# Designing an antibody Fv against a Rhodothermales protein

The target was a nucleotidyltransferase domain-containing protein from Rhodothermales: MSAAPTSPSDDAPPWPTPDPSHVQAAVRQLVDAFDPLRIVVFGSFAREEMHPSSDLDLLVVLPEVDHKRDAAVAMRRELSDLPVSKDIVVATPEEIEARRESTWHIIARALDDGITVYSKDQDHVRATPAR

The starting Fv, with each chain numbered sequentially: VH: QVQLQQSGTELKKPGASVKISCKATGYIFTWYPIEWIKQRPGHGLEWIGEIDPKSGETNYNENFKGKATFTANTSSNTVYMQLSSLTSEDSAVYYCARGFLELGFLYWGQGTLVTVSA VL: DIVMTQSQKFMSTSVGDRVSVTCKASQNIKQALAWYQEKPGQSPKTLIYSASIRFSGVPDRFTGSASGTDFTLTITNVQSEDLAEYFCQQNGGSPLTFGGGTKLEIK

Backbone model:
């Protein structure tokens, strides 16, 4: 760990490999802050293939979103206390439905390989928030 | 891929003990507890308890305290369950299983048949 | 302990039918319920977790739903390979507990 700075990734402090406790914390914080419909963990975490430098990949489903990049930035800021690398994809139910006819590769991959770790309750009267 | 490979069939006499192994591969062994489940014909499934392989901490169903003992070996990625003072009531198939973020038992071993007979 | 009750021990159906397996929790467990399938001679396999979410590789003809403490596994377009015993299991409280099972026969 003593190399002179040559790029941002070479100079970064060693981050822990994302683990189950980081997923649980991320879900709790995102639910409290954004009231999403669904959160899916995907990528190497969901495939049981995590290595050092792996990102924690999350698909977060909101009912509506004006600008997906702004929402993803806000979510990364909300999770800034988690000392792991994060990649957040924001989607709406309409975008998910369209994947049958769509080339939206990242959303389709997340849904094919991912594991849903939070879903807002759609009970007959009211939902109970997950923690 | 996640796999839980259990040791083979055991035939035992009353009063003996047995030790069943469950070798975990395909994931980081210390990240998740291993659960143990008993299945007797006609009695369904019964949770025996769990062990955290990182700390060795255990949580037993009250019905199995004194009957079952869990241990873990992190250098071989293997958990063990010992059943003591065997009786015919202990004749069953025993499964190890692993959860995912408290979402249930997503990965199951193939099961180990234990038969206790005089 | 949280008691999980599957009141139907046996159900009989035909290929192509729709069948529902029910499970009731003795107290509120929110969505902390899984469904397992155990085929003859095989270990249990996870079908549904979090009450309604299919595990990877499970056909979409299996669906889970919840209303309060009542949980349902619905199988549409039943196939001959669906001959199995189906168990619910709660993980909302310790000790973890299972329903008594429902054996599905295909006539």
């Amino acid at each position: 760990m003593s190399a002179a700075p040559t790029s941002p990734s070479d100079d970064a402090p060693p981050w822990p490999t994302p683990d189950p406790s980081h997923v649980q914390a991320a879900v709790r914080q995102l639910v409290d802050a954004f009231d999403p419909l669904r959160i899916v963990v995907f990528g190497s975490f969901a495939r049981e293939e995590m290595h050092p430098s792996s990102d924690l990949d999350l698909l977060v489903v909101l009912p509506e979103v004006d600008h997906k990049r702004d929402a993803a930035v806000a979510m990364r800021r909300e999770l800034s206390d988690l000392p792991v690398s994060k990649d957040i994809v924001v989607a709406t139910p309409e975008e998910i439905e369209a994947r049958r006819e769509s080339t939206w590769h990242i959303i389709a991959r997340a849904l094919d390989d991912g594991i849903t770790v939070y879903s807002k309750d759609q009970d007959h009267v009211r939902a109970t928030p997950a923690r | 891929q996640v796999q839980l490979q259990q040791s083979g069939t055991e035939l035992k006499k009353p009063g003996a003990s047995v030790k069943i192994s469950c070798k975990a591969t395909g994931y980081i062994f210390t990240w998740y507890p291993i659960e143990w489940i008993k299945q007797r014909p006609g009695h369904g499934l019964e949770w025996i308890g769990e062990i955290d392989p990182k700390s060795g901490e255990t949580n037993y169903n009250e019905n199995f305290k004194g009957k079952a003992t869990f241990t873990a070996n992190t250098s071989s990625n293997t958990v063990y369950m010992q059943l003591s003072s065997l009786t015919s009531e202990d004749s069953a198939v025993y499964y190890c299983a692993r959860g995912f973020l408290e979402l249930g038992f997503l990965y199951w071993g193939q099961g180990t048949l234990v038969t206790v007979s005089a | 302990d949280i008691v999980m009750t599957q009141s139907q021990k046996f159900m009989s159906t035909s290929v192509g039918d729709r069948v529902s397996v029910t499970c009731k929790a003795s107290q509120n467990i929110k969505q902390a319920l899984a469904w397992y399938q155990e085929k003859p001679g095989q270990s249990p396999k996870t079908l549904i977790y979090s009450a309604s979410i299919r595990f990877s590789g499970v056909p979409d003809r299996f669906t889970g739903s919840a209303s309060g403490t009542d949980f349902t596994l619905t199988i549409t377009n039943v196939q001959s390979e669906d001959l199995a015993e189906y168990f619910c299991q709660q993980n909302g409280g310790s000790p973890l507990t299972f329903g008594g099972g429902t054996k599905l026969e295909i006539k």

Nobody measured binding; every structure and outcome here came from a prediction.

## CDR-H3 and the neighboring light chain

After heavy E102W + light S56R, the binder was predicted to show a large gain in affinity over the start, which had no reliable pose. Heavy W102 lay against target Q24, V117 and V125 and hydrogen-bonded to the V117 backbone. Light R56 reached the backbone of target A46 and D113 and rested on I115. A big ring plausibly suited the valines better than a carboxylate, though the credit was shared. This became the parent sequence.

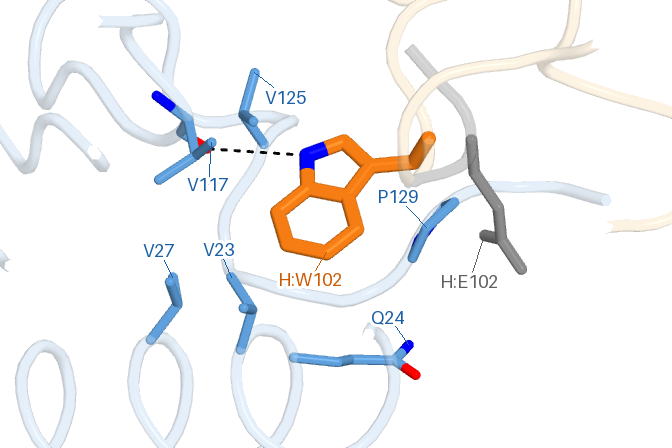
Heavy E102W near target Q24, V117 and V125, with the old side chain gray, the new one orange and target residues blue. These views use one predicted model apiece and draw its polar contacts as dashes; some don't hold up in repeat predictions, and the text doesn't count them.

Here's my read on heavy S55D + G104N with light F55Y + N91Y: probably a gain in predicted affinity, so all were kept. Heavy N104 made a hydrogen bond to target T128, which glycine had no side chain for. Light Y55 stayed on target I115, light Y91 only grazed the target, and heavy D55 made no lasting contact. The pose also moved, obscuring the cause.

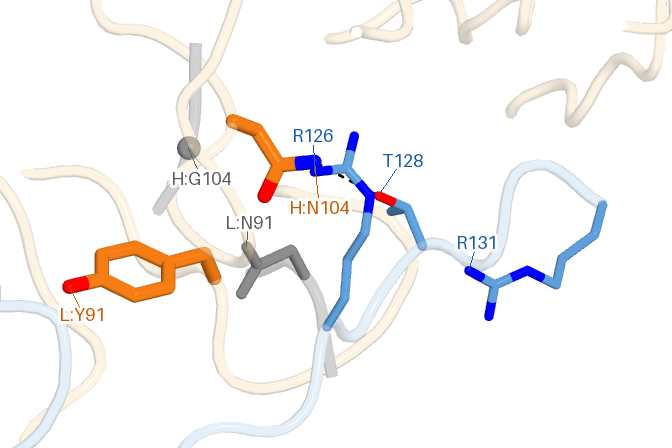
Light N91Y and heavy G104N near target R126, T128 and R131.

Model output for heavy L106Q + light Q31N: improved binding, and both were carried forward. Heavy 106 still brushed target I115, and light 31 still met Q122. But in a shifted pose, heavy F100, L101 and W102 picked up target A46, F45 and V23, respectively, while giving up V41 and Q24 contacts from F100 and L101. Perhaps the loop sat better on this hydrophobic surface.

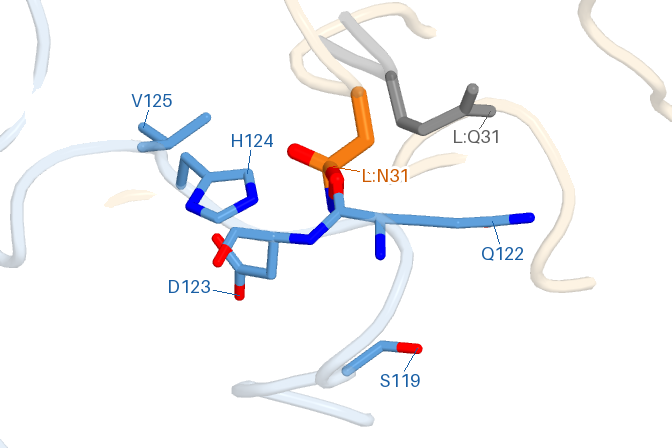
Light Q31N near target Q122, D123 and H124.

After heavy L103M + light L96A, the binder showed a large predicted loss relative to the parent sequence. Heavy L103 had leaned on target V117; methionine merely skimmed I115. Light 96 lost a faint touch on target A130. As the pose moved, heavy L101 left target P20 and W102 left V23 and V27, so the cost may have been spread across the loop.

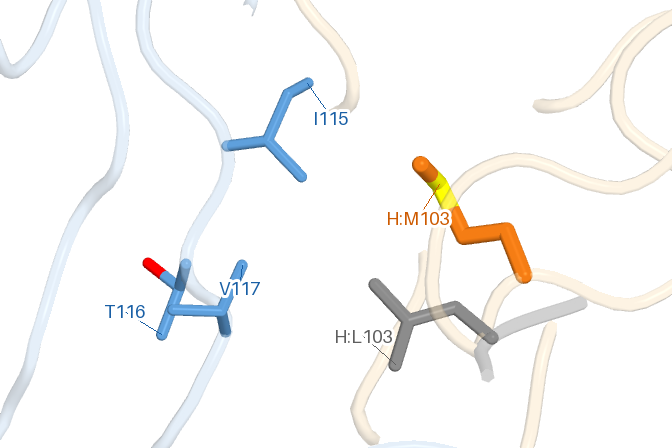
Heavy L103M near target I115, T116 and V117.

My read on heavy Y32F + F100Y + L101R with light Y91K: probably a large loss in predicted affinity. No reliable pose remained. Heavy Y32 had rested on target P20, F100 on F45, A46 and I115, and L101 on P20, V23, F45 and V117. Adding a hydroxyl and a charge to that greasy patch looked costly, but neither was tested alone.

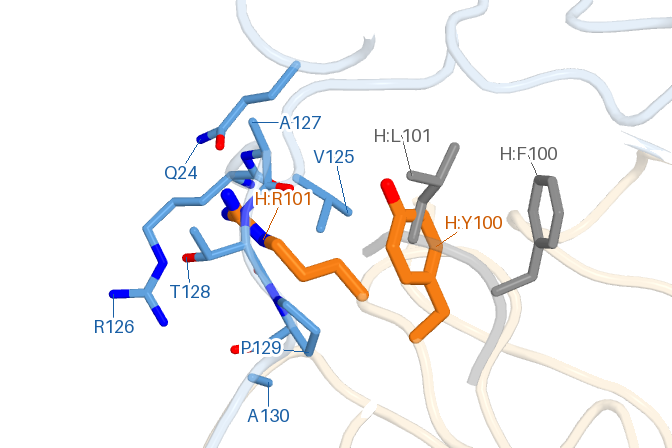
Heavy F100Y + L101R laid onto the parent's pose, with target Q24 and V125 to A130.

Model output for just heavy Y32F + light Y91K: severely impaired binding. So this pair sufficed for a large loss. Heavy F32 kept target P20, while light K91 lost the tyrosine's glancing contact with A130. The pose shifted, pulling heavy V2 off target E48, L101 off P20 and W102 off V27. Either tyrosine might have helped position the loops.

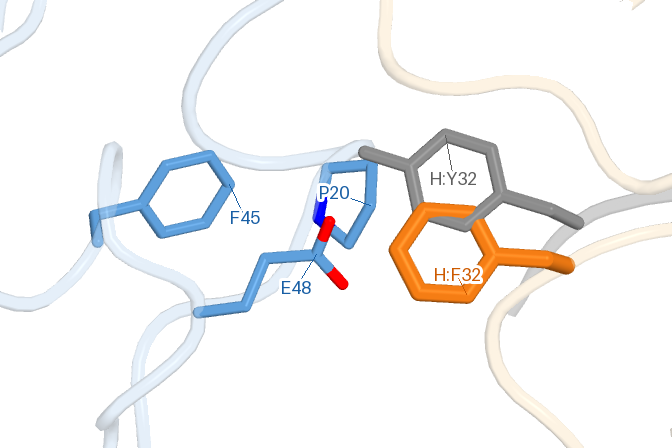
Heavy Y32F near target P20, F45 and E48.

After heavy G99K + light G92S, the binder was predicted to gain affinity, and this became the parent sequence. Neither new residue held a steady target contact, so contacts offered no explanation. Replacing glycines can stiffen loops, but that was only a guess.

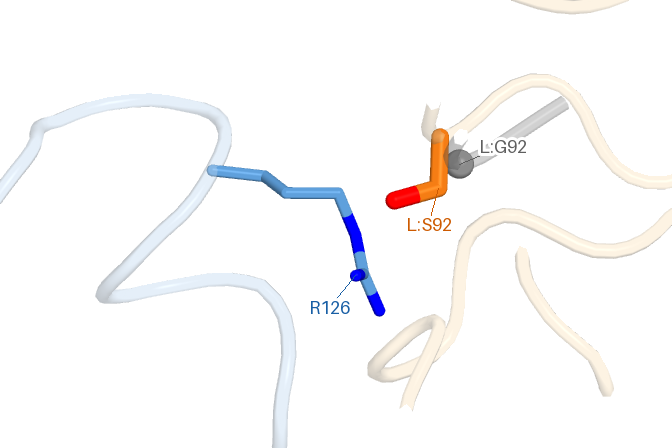
Light G92S near target R126.

## Around target E48, I115 and T116

Here's my read on heavy R98T + light I53L: probably a large drop in computed affinity. The model found no dependable pose. Heavy R98 had formed a salt bridge with target E48, and light I53 had sat against T116. Short, neutral threonine could not replace that bridge, making it my main suspect, though leucine's different branching might also have mattered.

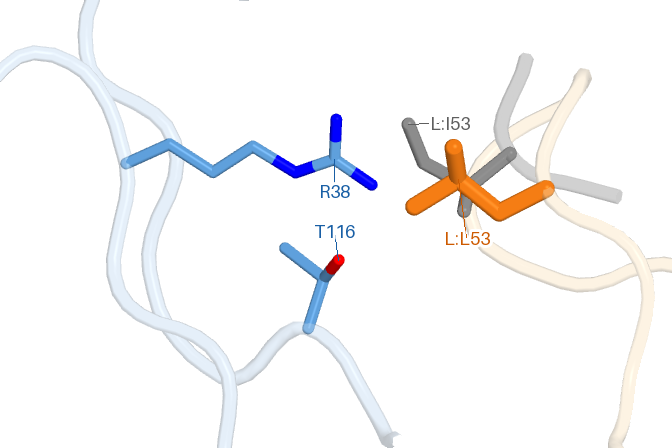
Light I53L near target R38 and T116.

Model output for heavy Y107F with light Y49R + I53R + Y55K: severely impaired binding. Again no pose was convincing. Heavy Y107 had hydrogen-bonded to target E48, which phenylalanine's ring cannot do. The light residues had covered target I115 and T116, and crowding positive charges there, near target R38, was plausibly unfavorable.

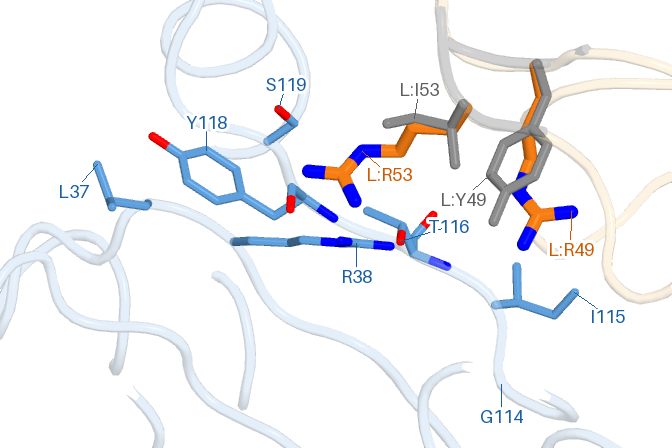
Light I53R + Y49R laid onto the parent's pose, with target R38, I115 and T116.

After light I53Q + R56Y, the binder was predicted to lose affinity. Light Q53 stayed on target T116 and added hydrogen bonds to it and R38. Light Y56 kept the packing and the bond to the target A46 backbone, but lost the one to D113. Arginine probably suited this spot beside an aspartate better; new hydrogen bonds alone guaranteed nothing.

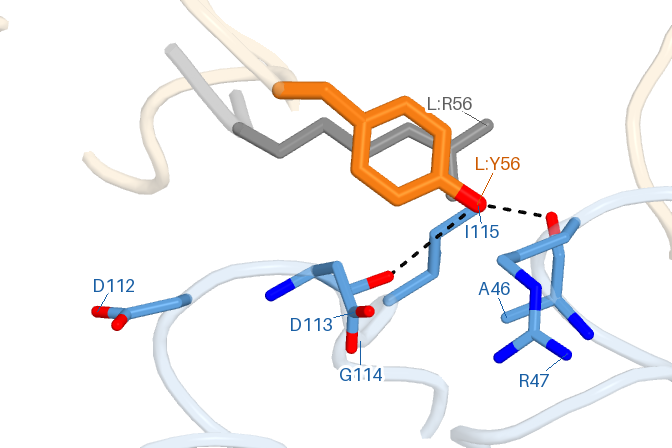
Light R56Y near target A46, D113 and I115.

My read on heavy R98K + light Y49I: probably a loss in modelled affinity. Lysine preserved the salt bridge to target E48. Light I49 still touched target T116 but lost the tyrosine's backbone hydrogen bond there and its contact with I115. The pose moved, bringing CDR-H3 further onto target V117 while heavy Y107 let go of E48. Keeping the charge was evidently not enough.

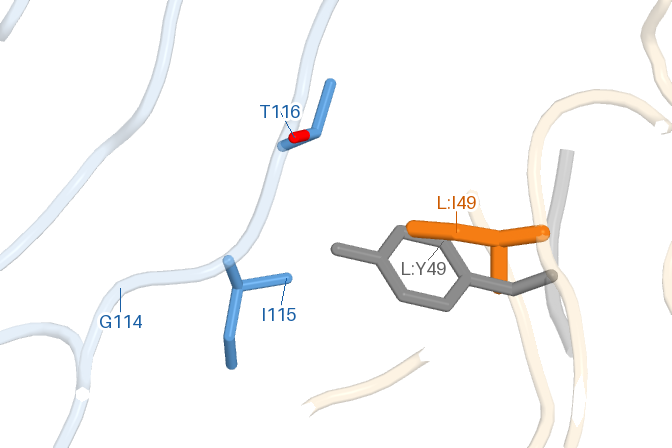
Light Y49I near target G114, I115 and T116.

Model output for light Y49R + S92T: impaired binding. Light R49 kept the bond to the target T116 backbone and gained a salt bridge with D123, but no longer packed on I115 and T116. Heavy W102 also lost its bond to target V117, and light 92 stayed out of contact. The new charge pair seemed a poor trade for the ring.

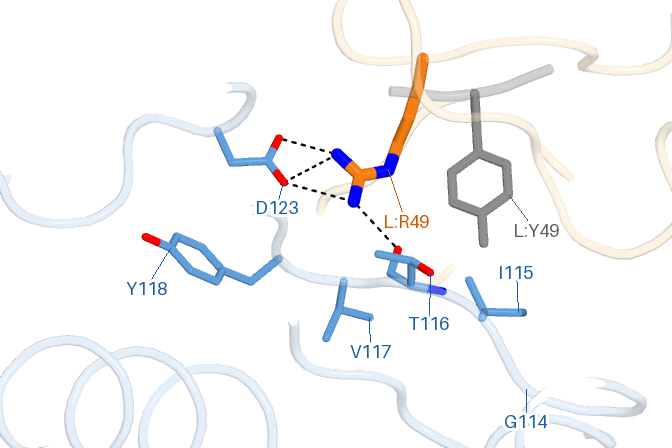
Light Y49R near target I115, T116 and D123.

## CDR-H1, CDR-H3 and the light-chain loops

After heavy Y32F + light Y49R, the binder showed a large predicted loss of affinity. With the tyrosines on target P20 and on I115 and T116 both replaced, no credible pose emerged. Light Y49R had done less harm alongside S92T, which pointed toward the heavy Y32 hydroxyl, although its contacts did not reveal why.

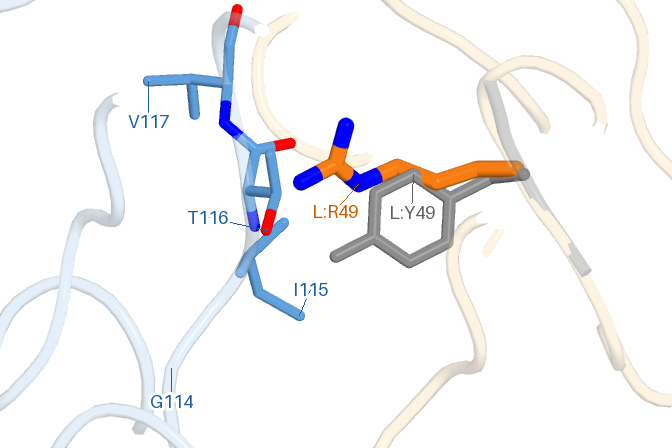
Light Y49R laid onto the parent's pose, with target I115, T116 and V117.

Here's my read on heavy Y32N + L101I: probably a large loss in predicted affinity. The small asparagine hardly reached target P20, where the ring had lain. Heavy I101 kept target P20 and F45 but exchanged V23 for V117. Heavy W102 lost its backbone bond, and light Y49 its packing on target T116. Shape probably mattered as well as hydrophobicity.

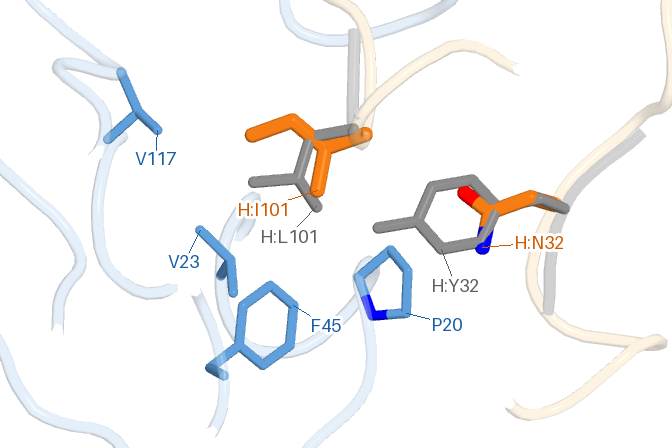
Heavy L101I + Y32N near target P20, V23, F45 and V117.

Model output for heavy N104G with light A32Y + R56S + G93S: severely impaired binding. Light S56 lost arginine's bonds to the target A46 and D113 backbone and only brushed D112, while light Y55 came off I115 in a shifted pose. The other substituted positions had little or no target contact before or after, so I suspected serine's short reach.

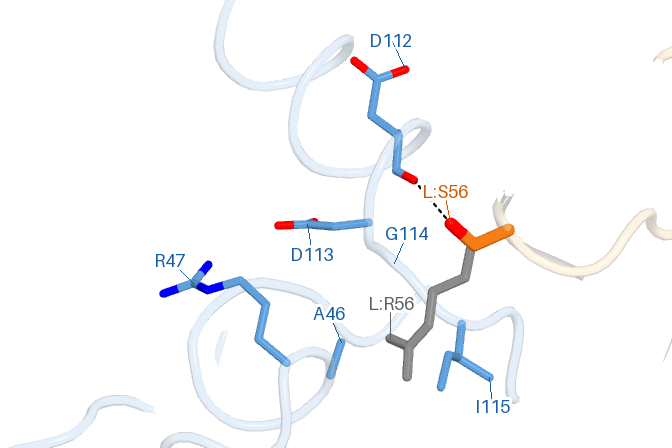
Light R56S near target A46, D112, D113 and I115.

After heavy L101F + light Y49Q, the binder was predicted to lose affinity. Heavy F101 kept target P20, V23 and F45 and added V117, but light Q49 scarcely met I115 and T116 and lost the backbone bond. The pose shifted too. Extra hydrophobic contact apparently did not make up for losing the tyrosine.

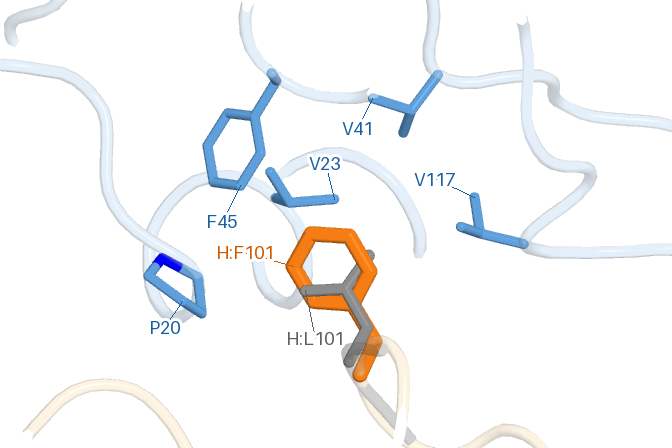
Heavy L101F near target P20, V23, F45 and V117.

My read on light I29L + K30N: probably no real difference in predicted affinity, so the parent sequence stayed. The old residues had only skirted target R126, with K30 also near Q122, and the new ones made no lasting contact. This edge seemed to contribute little.

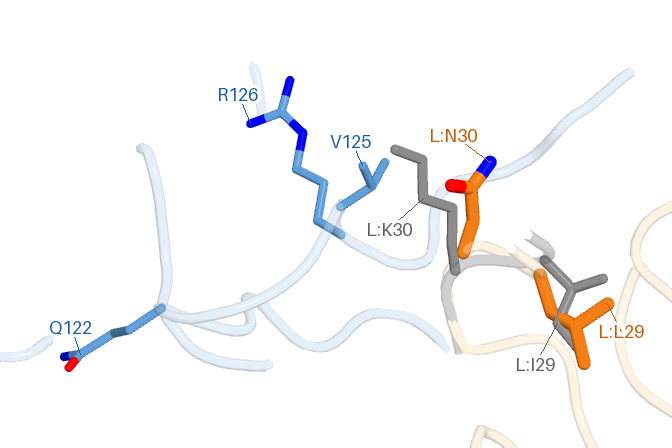
Light K30N + I29L near target Q122, V125 and R126.

## The whole interface

The best design came from the heavy G99K + light G92S step, with a confidently modelled interface and far better predicted binding than the start: VH: QVQLQQSGTELKKPGASVKISCKATGYIFTWYPIEWIKQRPGHGLEWIGEIDPKDGETNYNENFKGKATFTANTSSNTVYMQLSSLTSEDSAVYYCARKFLWLNFQYWGQGTLVTVSA VL: DIVMTQSQKFMSTSVGDRVSVTCKASQNIKNALAWYQEKPGQSPKTLIYSASIRYRGVPDRFTGSASGTDFTLTITNVQSEDLAEYFCQQYSGSPLTFGGGTKLEIK

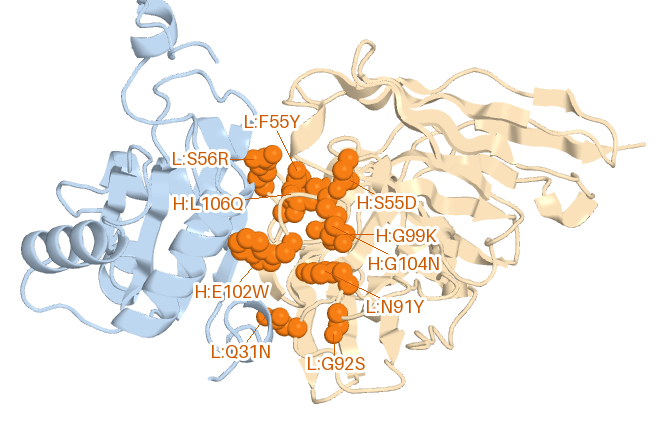
The final complex, target pale blue and binder pale orange, with side chains that differ from the start as orange spheres.

So what did this target want? The predictions favored a hydrophobic CDR-H3: heavy F100 on target F45, A46 and I115, L101 on P20, V23 and F45, and tryptophan at 102 across V23, Q24, V27 and V117. Heavy W31 and Y32 covered target P20, while heavy R98 and Y107 supplied a positive charge and a hydroxyl for E48.

On the light chain, they favored Y49, I53 and Y55 over target I115 and T116, a long arginine at 56 reaching the A46 and D113 backbone, and N31 beside Q122 and R126.

They argued against replacing heavy Y32 or light Y49, shortening heavy R98 or light R56, and putting charges on the hydrophobic patches, although those substitutions always came with others. Added salt bridges or hydrogen bonds did not rescue designs that gave up these core contacts.